Client: The target is a peptidase M10 metallopeptidase domain-containing protein from the Parcubacteria group.

Target sequence: MRWGGSTRYSTQWNAGISTWNALGRISIAPDTIWTYEDLRVSDVSIPDSGWSGRYRNSVGADTLQLNIFYMNRVTSARKQNIITHELGHALGLAHSISGNIMYASPITQTSLGTQDVSDYNYLWGI

Starting antibody Fv, with heavy (HC) and light (LC) chains each numbered sequentially: VH: EVKLVESGGGLVQPGGSLRLACATSGFPFEYFPMSWVRQPPGKALEWLGFIRTETKSYTTEYSASVKGRFTISRDNSQSSLYLQMNTLRAEDSATYYCARFQRKFIPELYYWGQGTLVTVSA VL: DIVMTQSPSSLAVSAGEKVTMNCKSSQSLLESGTQKNNLAWYQQKPGQSPKLLIYWASTRASGVPDRFTGSGSGTDFALTISSVQAEDLAVYYCKQSLSGYTFGGGTKLEIK

This is the structural model for those sequences.
Amino acid sequence: MRWGGSTRYSTQWNAGISTWNALGRISIAPDTIWTYEDLRVSDVSIPDSGWSGRYRNSVGADTLQLNIFYMNRVTSARKQNIITHELGHALGLAHSISGNIMYASPITQTSLGTQDVSDYNYLWGI
Amino acid sequence: EVKLVESGGGLVQPGGSLRLACATSGFPFEYFPMSWVRQPPGKALEWLGFIRTETKSYTTEYSASVKGRFTISRDNSQSSLYLQMNTLRAEDSATYYCARFQRKFIPELYYWGQGTLVTVSA
Amino acid sequence: DIVMTQSPSSLAVSAGEKVTMNCKSSQSLLESGTQKNNLAWYQQKPGQSPKLLIYWASTRASGVPDRFTGSGSGTDFALTISSVQAEDLAVYYCKQSLSGYTFGGGTKLEIK
């Protein structure tokens, strides 16, 4: 998966990428002149949106928006959880049960749970 | 079922032109980058270029061997990929394949057509 | 301009034997940001279109039998077939995808 755009949350962005890349089936890396962008990250400021991060499937590159209105009010661990969760959606994962990154509510967990790994391997395994 | 069918191959004289088509079905064509690859008889595969989708404004990249002579285009309404070949040379004689990436995340060509033969001969 | 060199150009073995074929790139295919080698293996049986076997140097594509194993990193890569079957008669190509796309010259595998 090739990504483009930028975010001010680069530390948490890179950590989220590393977390999913550790599973090894799908590589998440920056877009190059020899590749095409699958995902575009951007920062937005939308008061009262009700969300901190949002993945959307689109006709072209998918989008991942990080809402600085909410993101600036949470801990670094929670930022990383939100980013890692939205990257999970970009990889095709749906919401999951408690104890997993893909749980429906933001939590402070930054490592993958058992169901996260299982769902990823189902989608991208042999 | 993903299906790719090349057409438009044939015999052409050196310096001539030919347009190849790749008719696709079984997937939402407009969302996938597409490639052309050729193989001279008894020789290795050679990647020729690819064309991107709308998110990259349909930009193209080419191998040095064909850059400036070949043009890749697509018609999303017809689910079709094209290769315009100009200033043909004997060394362009090959079977020409169209190919699609496996998924947009895996940078490898999983779906291939059966190929169309181009012969450049006096 | 990454050059891909395959060896040997051809080999012949009996069914059930183990074979190893090699692919060398003129520069490292390891992408530092992902720790992935941008190297793939394709199989082309007589009269057929190429088939993806291995990507990222060692990951088998869907439907590829376990007897096919990709290995190596950086500039040196290998494809191993642990117990060659009659249907493995093919030309095998490596391909880099780090900077452009370049196929190697191929290794023709024949079954005695």

Consultant: All structures and outcomes here are computed predictions about the interface, not measurements.

Client: Does HC Arg52→Lys + HC Lys104→His enhance binding?

Consultant: No, predicted binding is essentially unaltered. In CDR-H2, lysine keeps arginine's hydrogen bonds to the backbone of target Ile33 and Thr35. In CDR-H3, histidine gives up the salt bridge to target Asp62, which may therefore be dispensable. The start remains the running best.

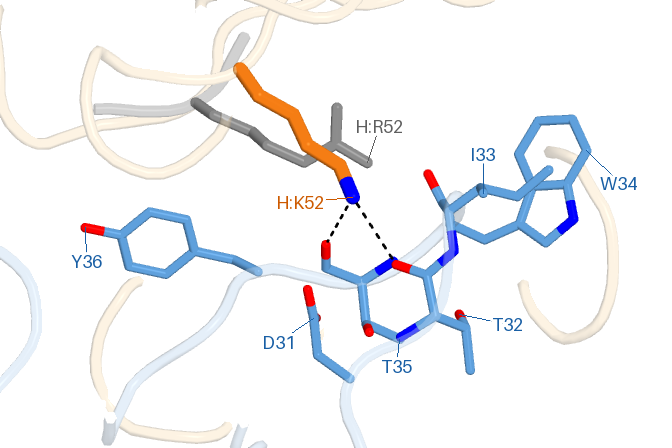
HC Arg52→Lys beside target Asp31 to Tyr36, with the old side chain gray, the new one orange and target residues blue. These views use one predicted model apiece and draw its polar contacts as dashes; some don't hold up in repeat predictions, and the text doesn't count them.

Client: What's the verdict on HC Tyr31→Thr + LC Asn38→Arg + LC Leu98→Val?

Consultant: Indifferent: no real predicted change. Threonine still rests against target Val59 and adds Gly60. The new arginine puts positive charge near target Arg2, possibly offsetting any gain, while valine, like leucine, only grazes target Trp34.

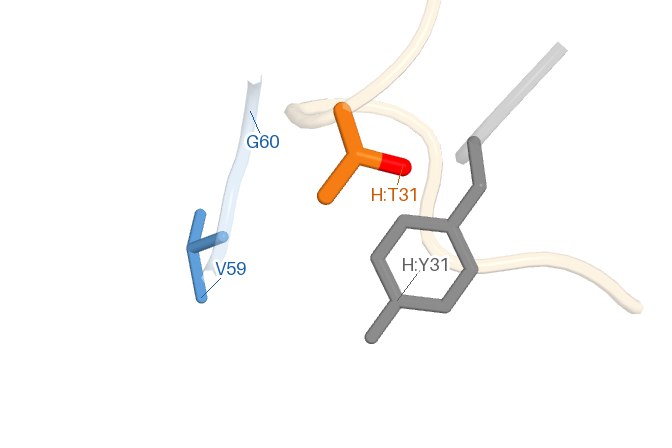
HC Tyr31→Thr beside target Val59 and Gly60.

Client: Up, down or flat for HC Arg52→Ser + HC Phe105→His + LC Gly100→Pro?

Consultant: Down, with no reliable pose predicted. The mutations remove the arginine that reaches the target backbone and put a polar ring where HC Phe105 nestles among target Met1, Ile26, Leu91 and Trp124. Proline also constrains CDR-L3. Any of these could be responsible.

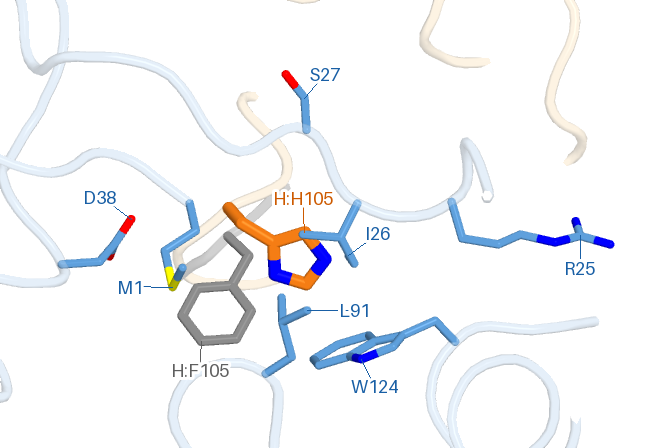
HC Phe105→His overlaid on the earlier pose, near target Met1, Ile26, Leu91 and Trp124.

Client: How would you classify HC Thr55→Ser + LC Glu31→Asp + LC Gly100→Pro?

Consultant: Detrimental in the prediction, again without a dependable pose. Serine lacks a methyl group to offer target Gly60 and Ala61, and aspartate may fall short of glutamate's salt bridge to target Arg2. The recurring proline is also suspect.

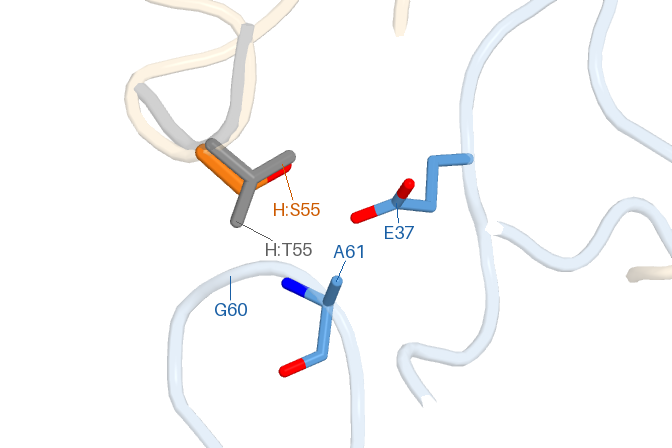
HC Thr55→Ser overlaid on the earlier pose, near target Glu37, Gly60 and Ala61.

Client: True or false: with HC Arg103→Leu + LC Gly100→Tyr, the antibody binds less well than the running best.

Consultant: True, as predicted, and its placement is uncertain. Both original residues make only marginal contact, so lost contacts explain little. Tyrosine may be too bulky for the glycine's place beside target Trp34.

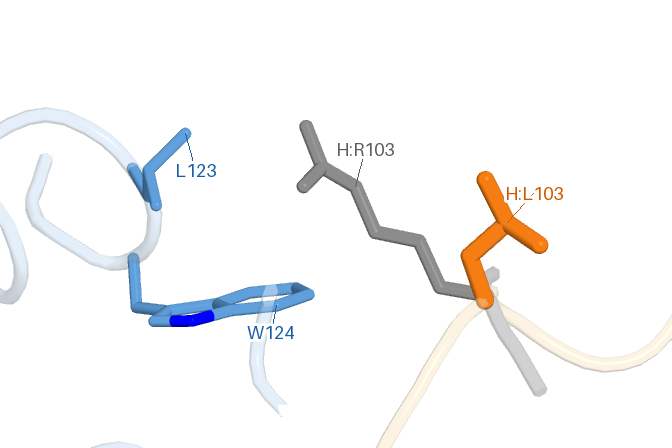
HC Arg103→Leu overlaid on the earlier pose, near target Leu123 and Trp124.

Client: Characterise the outcome of HC Phe101→Tyr + LC Ser99→Ala.

Consultant: Improved predicted binding, and this becomes the running best. Tyrosine keeps an aromatic ring against target Tyr36, while alanine, like serine, only brushes target Trp34. The contacts change too little to explain the gain.

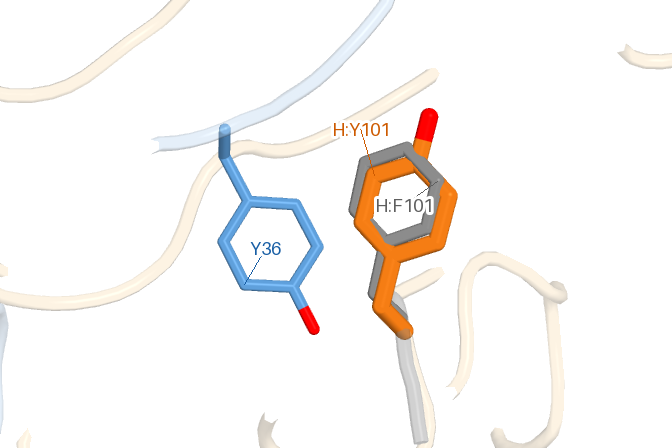
HC Phe101→Tyr beside target Tyr36, with the old binder overlaid on the new pose.

Client: Does HC Lys56→Gln + HC Tyr101→Ile + HC Phe105→Trp enhance binding?

Consultant: No, it reduces predicted binding. Glutamine replaces the salt bridge to target Asp31 with a neutral hydrogen bond. Isoleucine still meets target Tyr36, but without a ring, and tryptophan keeps the hydrophobic neighbours while losing target Asp38. Lost charge pairing or poorer fit could each contribute.

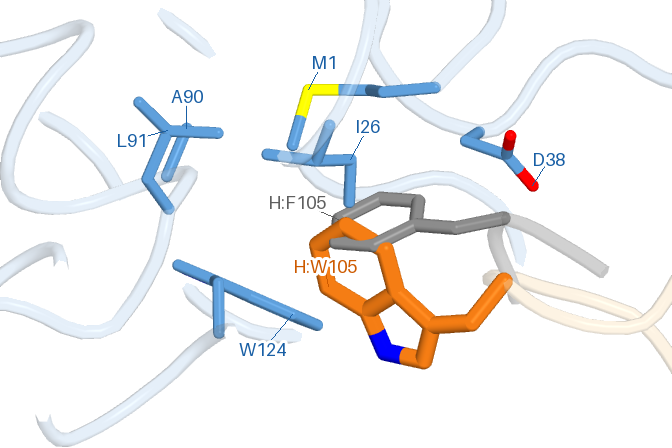
HC Phe105→Trp among target Met1, Ile26, Asp38, Leu91 and Trp124.

Client: What's the verdict on HC Tyr31→Trp + HC Lys104→Val + LC Tyr101→Trp?

Consultant: Indifferent: predicted binding holds about level. HC Trp31 lies against target Asn57 and Val59. Valine forfeits the bridge to target Asp62, and LC Trp101 loses the hydrogen bond to target Trp34's backbone. New CDR-H2 contacts with target Ala61 and Glu37 may compensate.

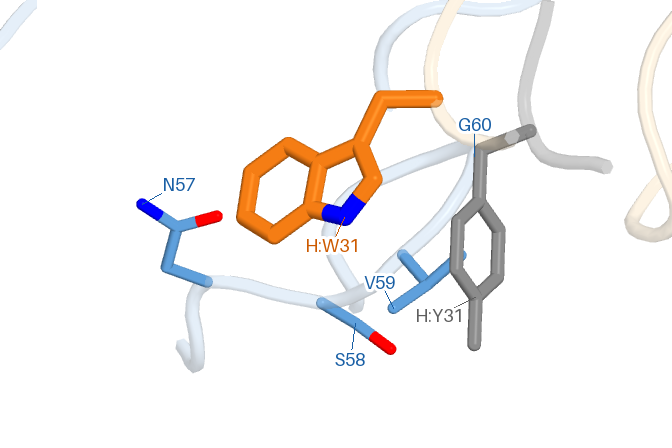
HC Tyr31→Trp beside target Asn57 to Gly60.

Client: Up, down or flat for HC Phe50→Trp + LC Glu31→Thr?

Consultant: Down, by prediction. The larger ring spreads from target Trp34 onto Thr35 and Tyr36, but threonine cannot form the salt bridge to target Arg2. That loss plausibly outweighs the extra packing.

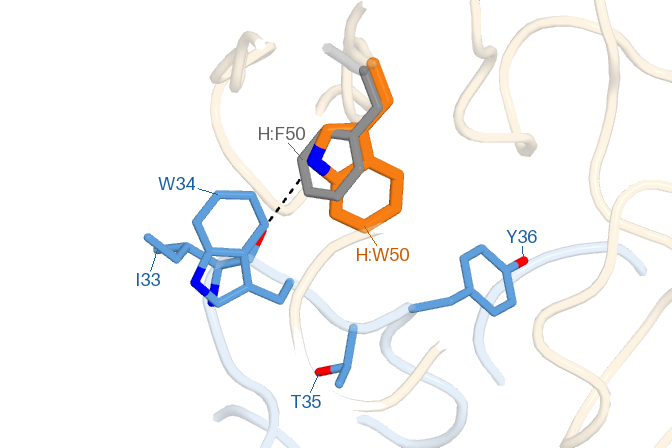
HC Phe50→Trp beside target Ile33 to Tyr36.

Client: Is HC Pro28→Trp + HC Arg103→Leu enhancing, neutral or detrimental?

Consultant: Neutral, as modelled. Tryptophan touches target Val59 just as proline does, and leucine loses only a glancing contact with target Tyr36. Its tolerance here points toward LC Gly100→Tyr as the problem in their earlier pairing, although the background differs.

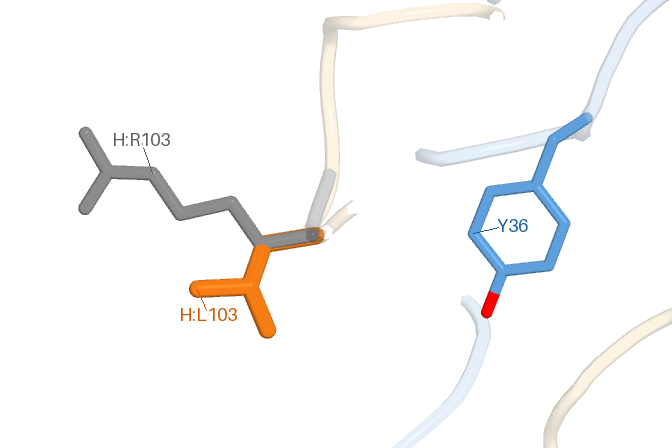
HC Arg103→Leu near target Tyr36.

Client: True or false: HC Arg52→Phe + HC Tyr101→Met + LC Ala99→Trp binds less well than the running best.

Consultant: True, it is predicted to bind less well. Phenylalanine lies against target Trp34 and Thr35 but cannot donate arginine's hydrogen bonds to the backbone there. Methionine loses the packing with target Tyr36, and tryptophan adds little. The heavy-chain losses seem the likelier causes.

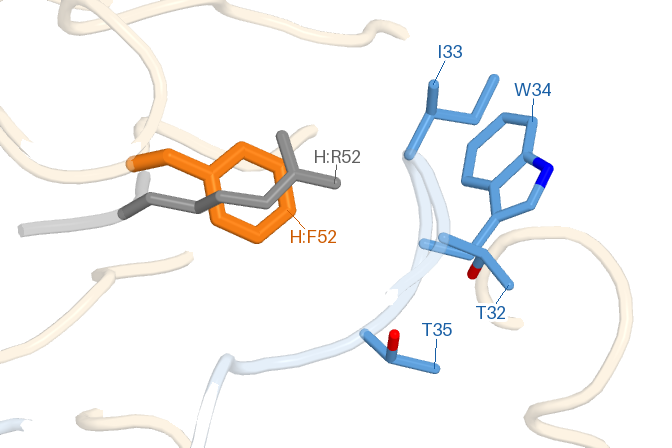
HC Arg52→Phe beside target Thr32 to Thr35.

Client: Characterise the outcome of LC Gly100→Asn + LC Tyr101→Phe.

Consultant: Impaired predicted binding. Asparagine gains contact with target Trp34, but phenylalanine lacks the hydroxyl for bonding to that residue's backbone, and HC Trp47 loses its packing there. Since the trial with LC Trp101 drops the same bond harmlessly, the hydroxyl may not be the whole explanation.

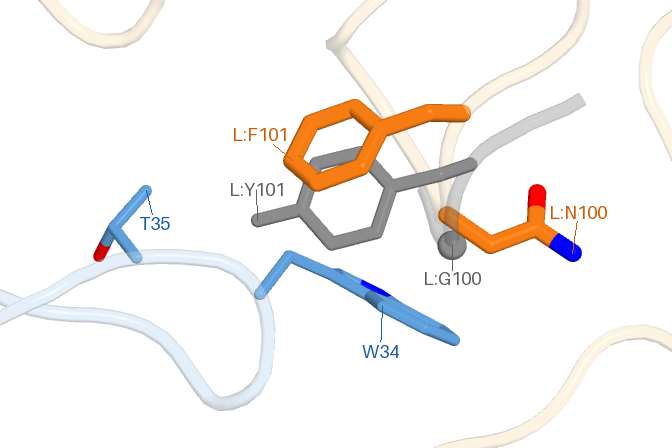
LC Tyr101→Phe and LC Gly100→Asn beside target Trp34 and Thr35.

Client: Does HC Pro107→Glu + LC Trp56→Tyr enhance binding?

Consultant: Yes, predicted binding improves, giving a new running best. Where proline has no stable contact, glutamate reaches target Thr35 and forms a salt bridge with Arg2. In CDR-L2, tyrosine settles against target Ser27, whereas tryptophan only skims Arg25 and Ile26. The charge pair is an appealing explanation, but it is not tested alone.

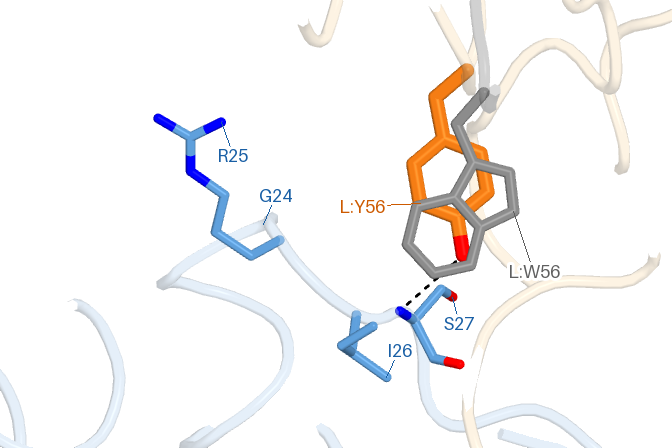
LC Trp56→Tyr beside target Gly24 to Ser27, with the old binder overlaid on the new pose.

Client: What's the verdict on HC Tyr31→Phe + LC Tyr56→Ile + LC Gly100→Ser?

Consultant: Favorable: much stronger predicted binding, and all of them carry forward. Phenylalanine stays against target Val59 and Gly60, isoleucine makes lighter contact than tyrosine, and serine now packs with target Trp34. Elsewhere, HC Lys56 gains hydrogen bonds to the backbone of target Thr32 and Thr35, and HC Arg103 bonds to target Tyr36. The interface may simply seat better as a whole.

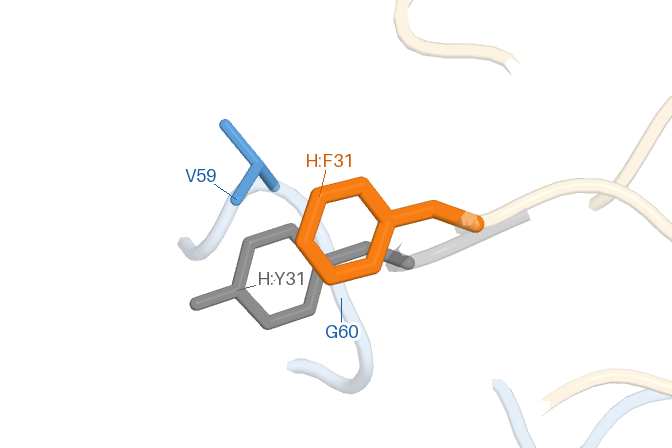
HC Tyr31→Phe beside target Val59 and Gly60.

Client: Up, down or flat for HC Lys56→Asn + HC Phe105→Val + LC Thr59→Phe?

Consultant: Sharply down, in the prediction. Asparagine loses lysine's backbone bonds and its bridge to target Asp31, although HC Arg52 takes over that pairing. Valine keeps target Ile26 and Trp124 but no longer reaches Leu91, and the new phenylalanine adds little. Shortening both anchoring side chains probably explains the drop.

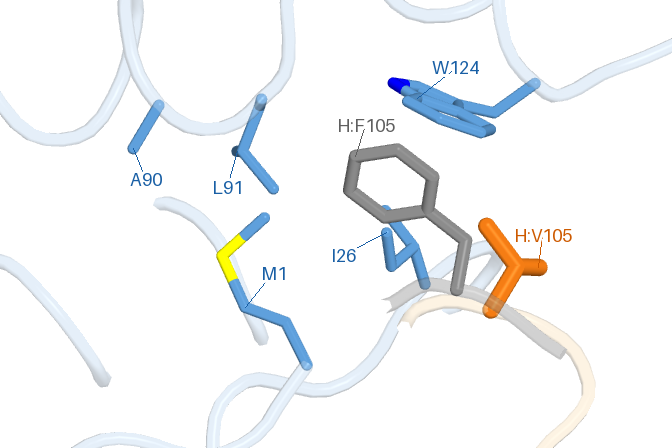
HC Phe105→Val among target Met1, Ile26, Leu91 and Trp124.

Client: How would you classify HC Phe31→Asp + HC Thr55→Tyr?

Consultant: Detrimental to predicted affinity. Aspartate gives up the ring's packing with target Val59 and Gly60, a nonpolar spot ill suited to charge. Tyrosine reaches target Gly5, Glu37 and Arg40, but the pose shifts and HC Lys56 loses its backbone bonds, which may cost more than those contacts supply.

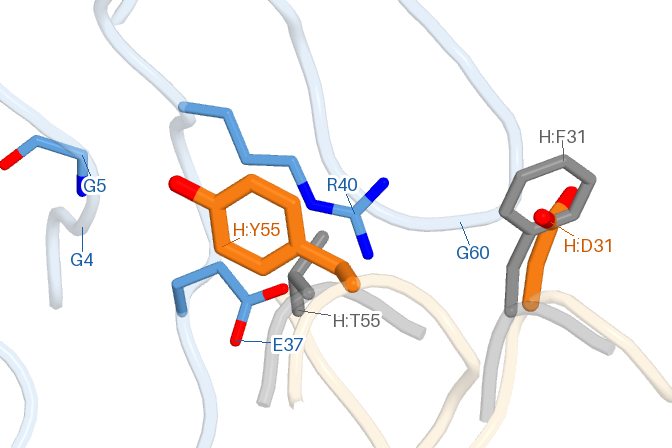
HC Thr55→Tyr and HC Phe31→Asp near target Gly5, Glu37, Arg40 and Gly60, with the old binder overlaid on the new pose.

Client: Which design is best overall?

Consultant: The one carrying HC Tyr31→Phe + HC Phe101→Tyr + HC Pro107→Glu + LC Trp56→Ile + LC Ser99→Ala + LC Gly100→Ser. It has a confidently modelled interface and is predicted to bind far better than the start.

Its sequence: VH: EVKLVESGGGLVQPGGSLRLACATSGFPFEFFPMSWVRQPPGKALEWLGFIRTETKSYTTEYSASVKGRFTISRDNSQSSLYLQMNTLRAEDSATYYCARYQRKFIEELYYWGQGTLVTVSA VL: DIVMTQSPSSLAVSAGEKVTMNCKSSQSLLESGTQKNNLAWYQQKPGQSPKLLIYIASTRASGVPDRFTGSGSGTDFALTISSVQAEDLAVYYCKQSLASYTFGGGTKLEIK

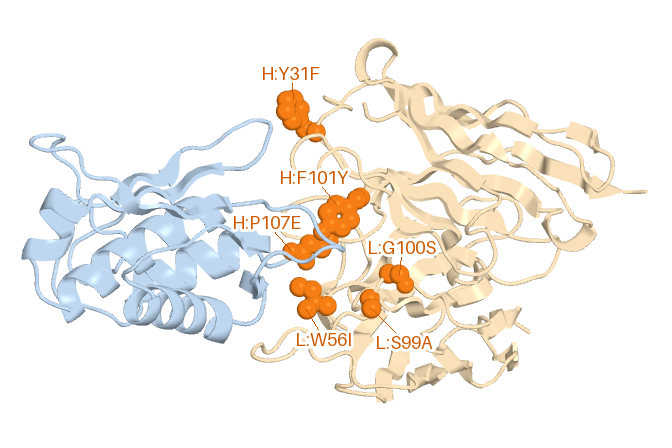
The whole final complex, with the target pale blue, the binder pale orange and side chains that differ from the start as orange spheres.

Client: What does this target want from a binder?

Consultant: The predictions favor gripping the target loop from Asp31 to Tyr36 with long, positive side chains: HC Lys56 for Asp31 and the backbone, and arginine or lysine at HC 52. Aromatic rings suit the loop's own, with HC Phe50 against target Trp34 and HC Tyr101 against target Tyr36. Small LC Ala99 and Ser100 also fit beside target Trp34.

They further favor HC Phe105 among target Ile26, Leu91 and Trp124, glutamates at LC 31 and HC 107 for target Arg2, and an uncharged residue at HC 31, phenylalanine in the best design, over target Val59. HC 104 appears more forgiving despite its salt bridge.

The changes to avoid, inferred from combined mutations, are proline or bulk at LC 100, loss of positive charge at HC 52 or 56, nonaromatic residues at HC 101, and replacement of HC Phe105 or LC Glu31.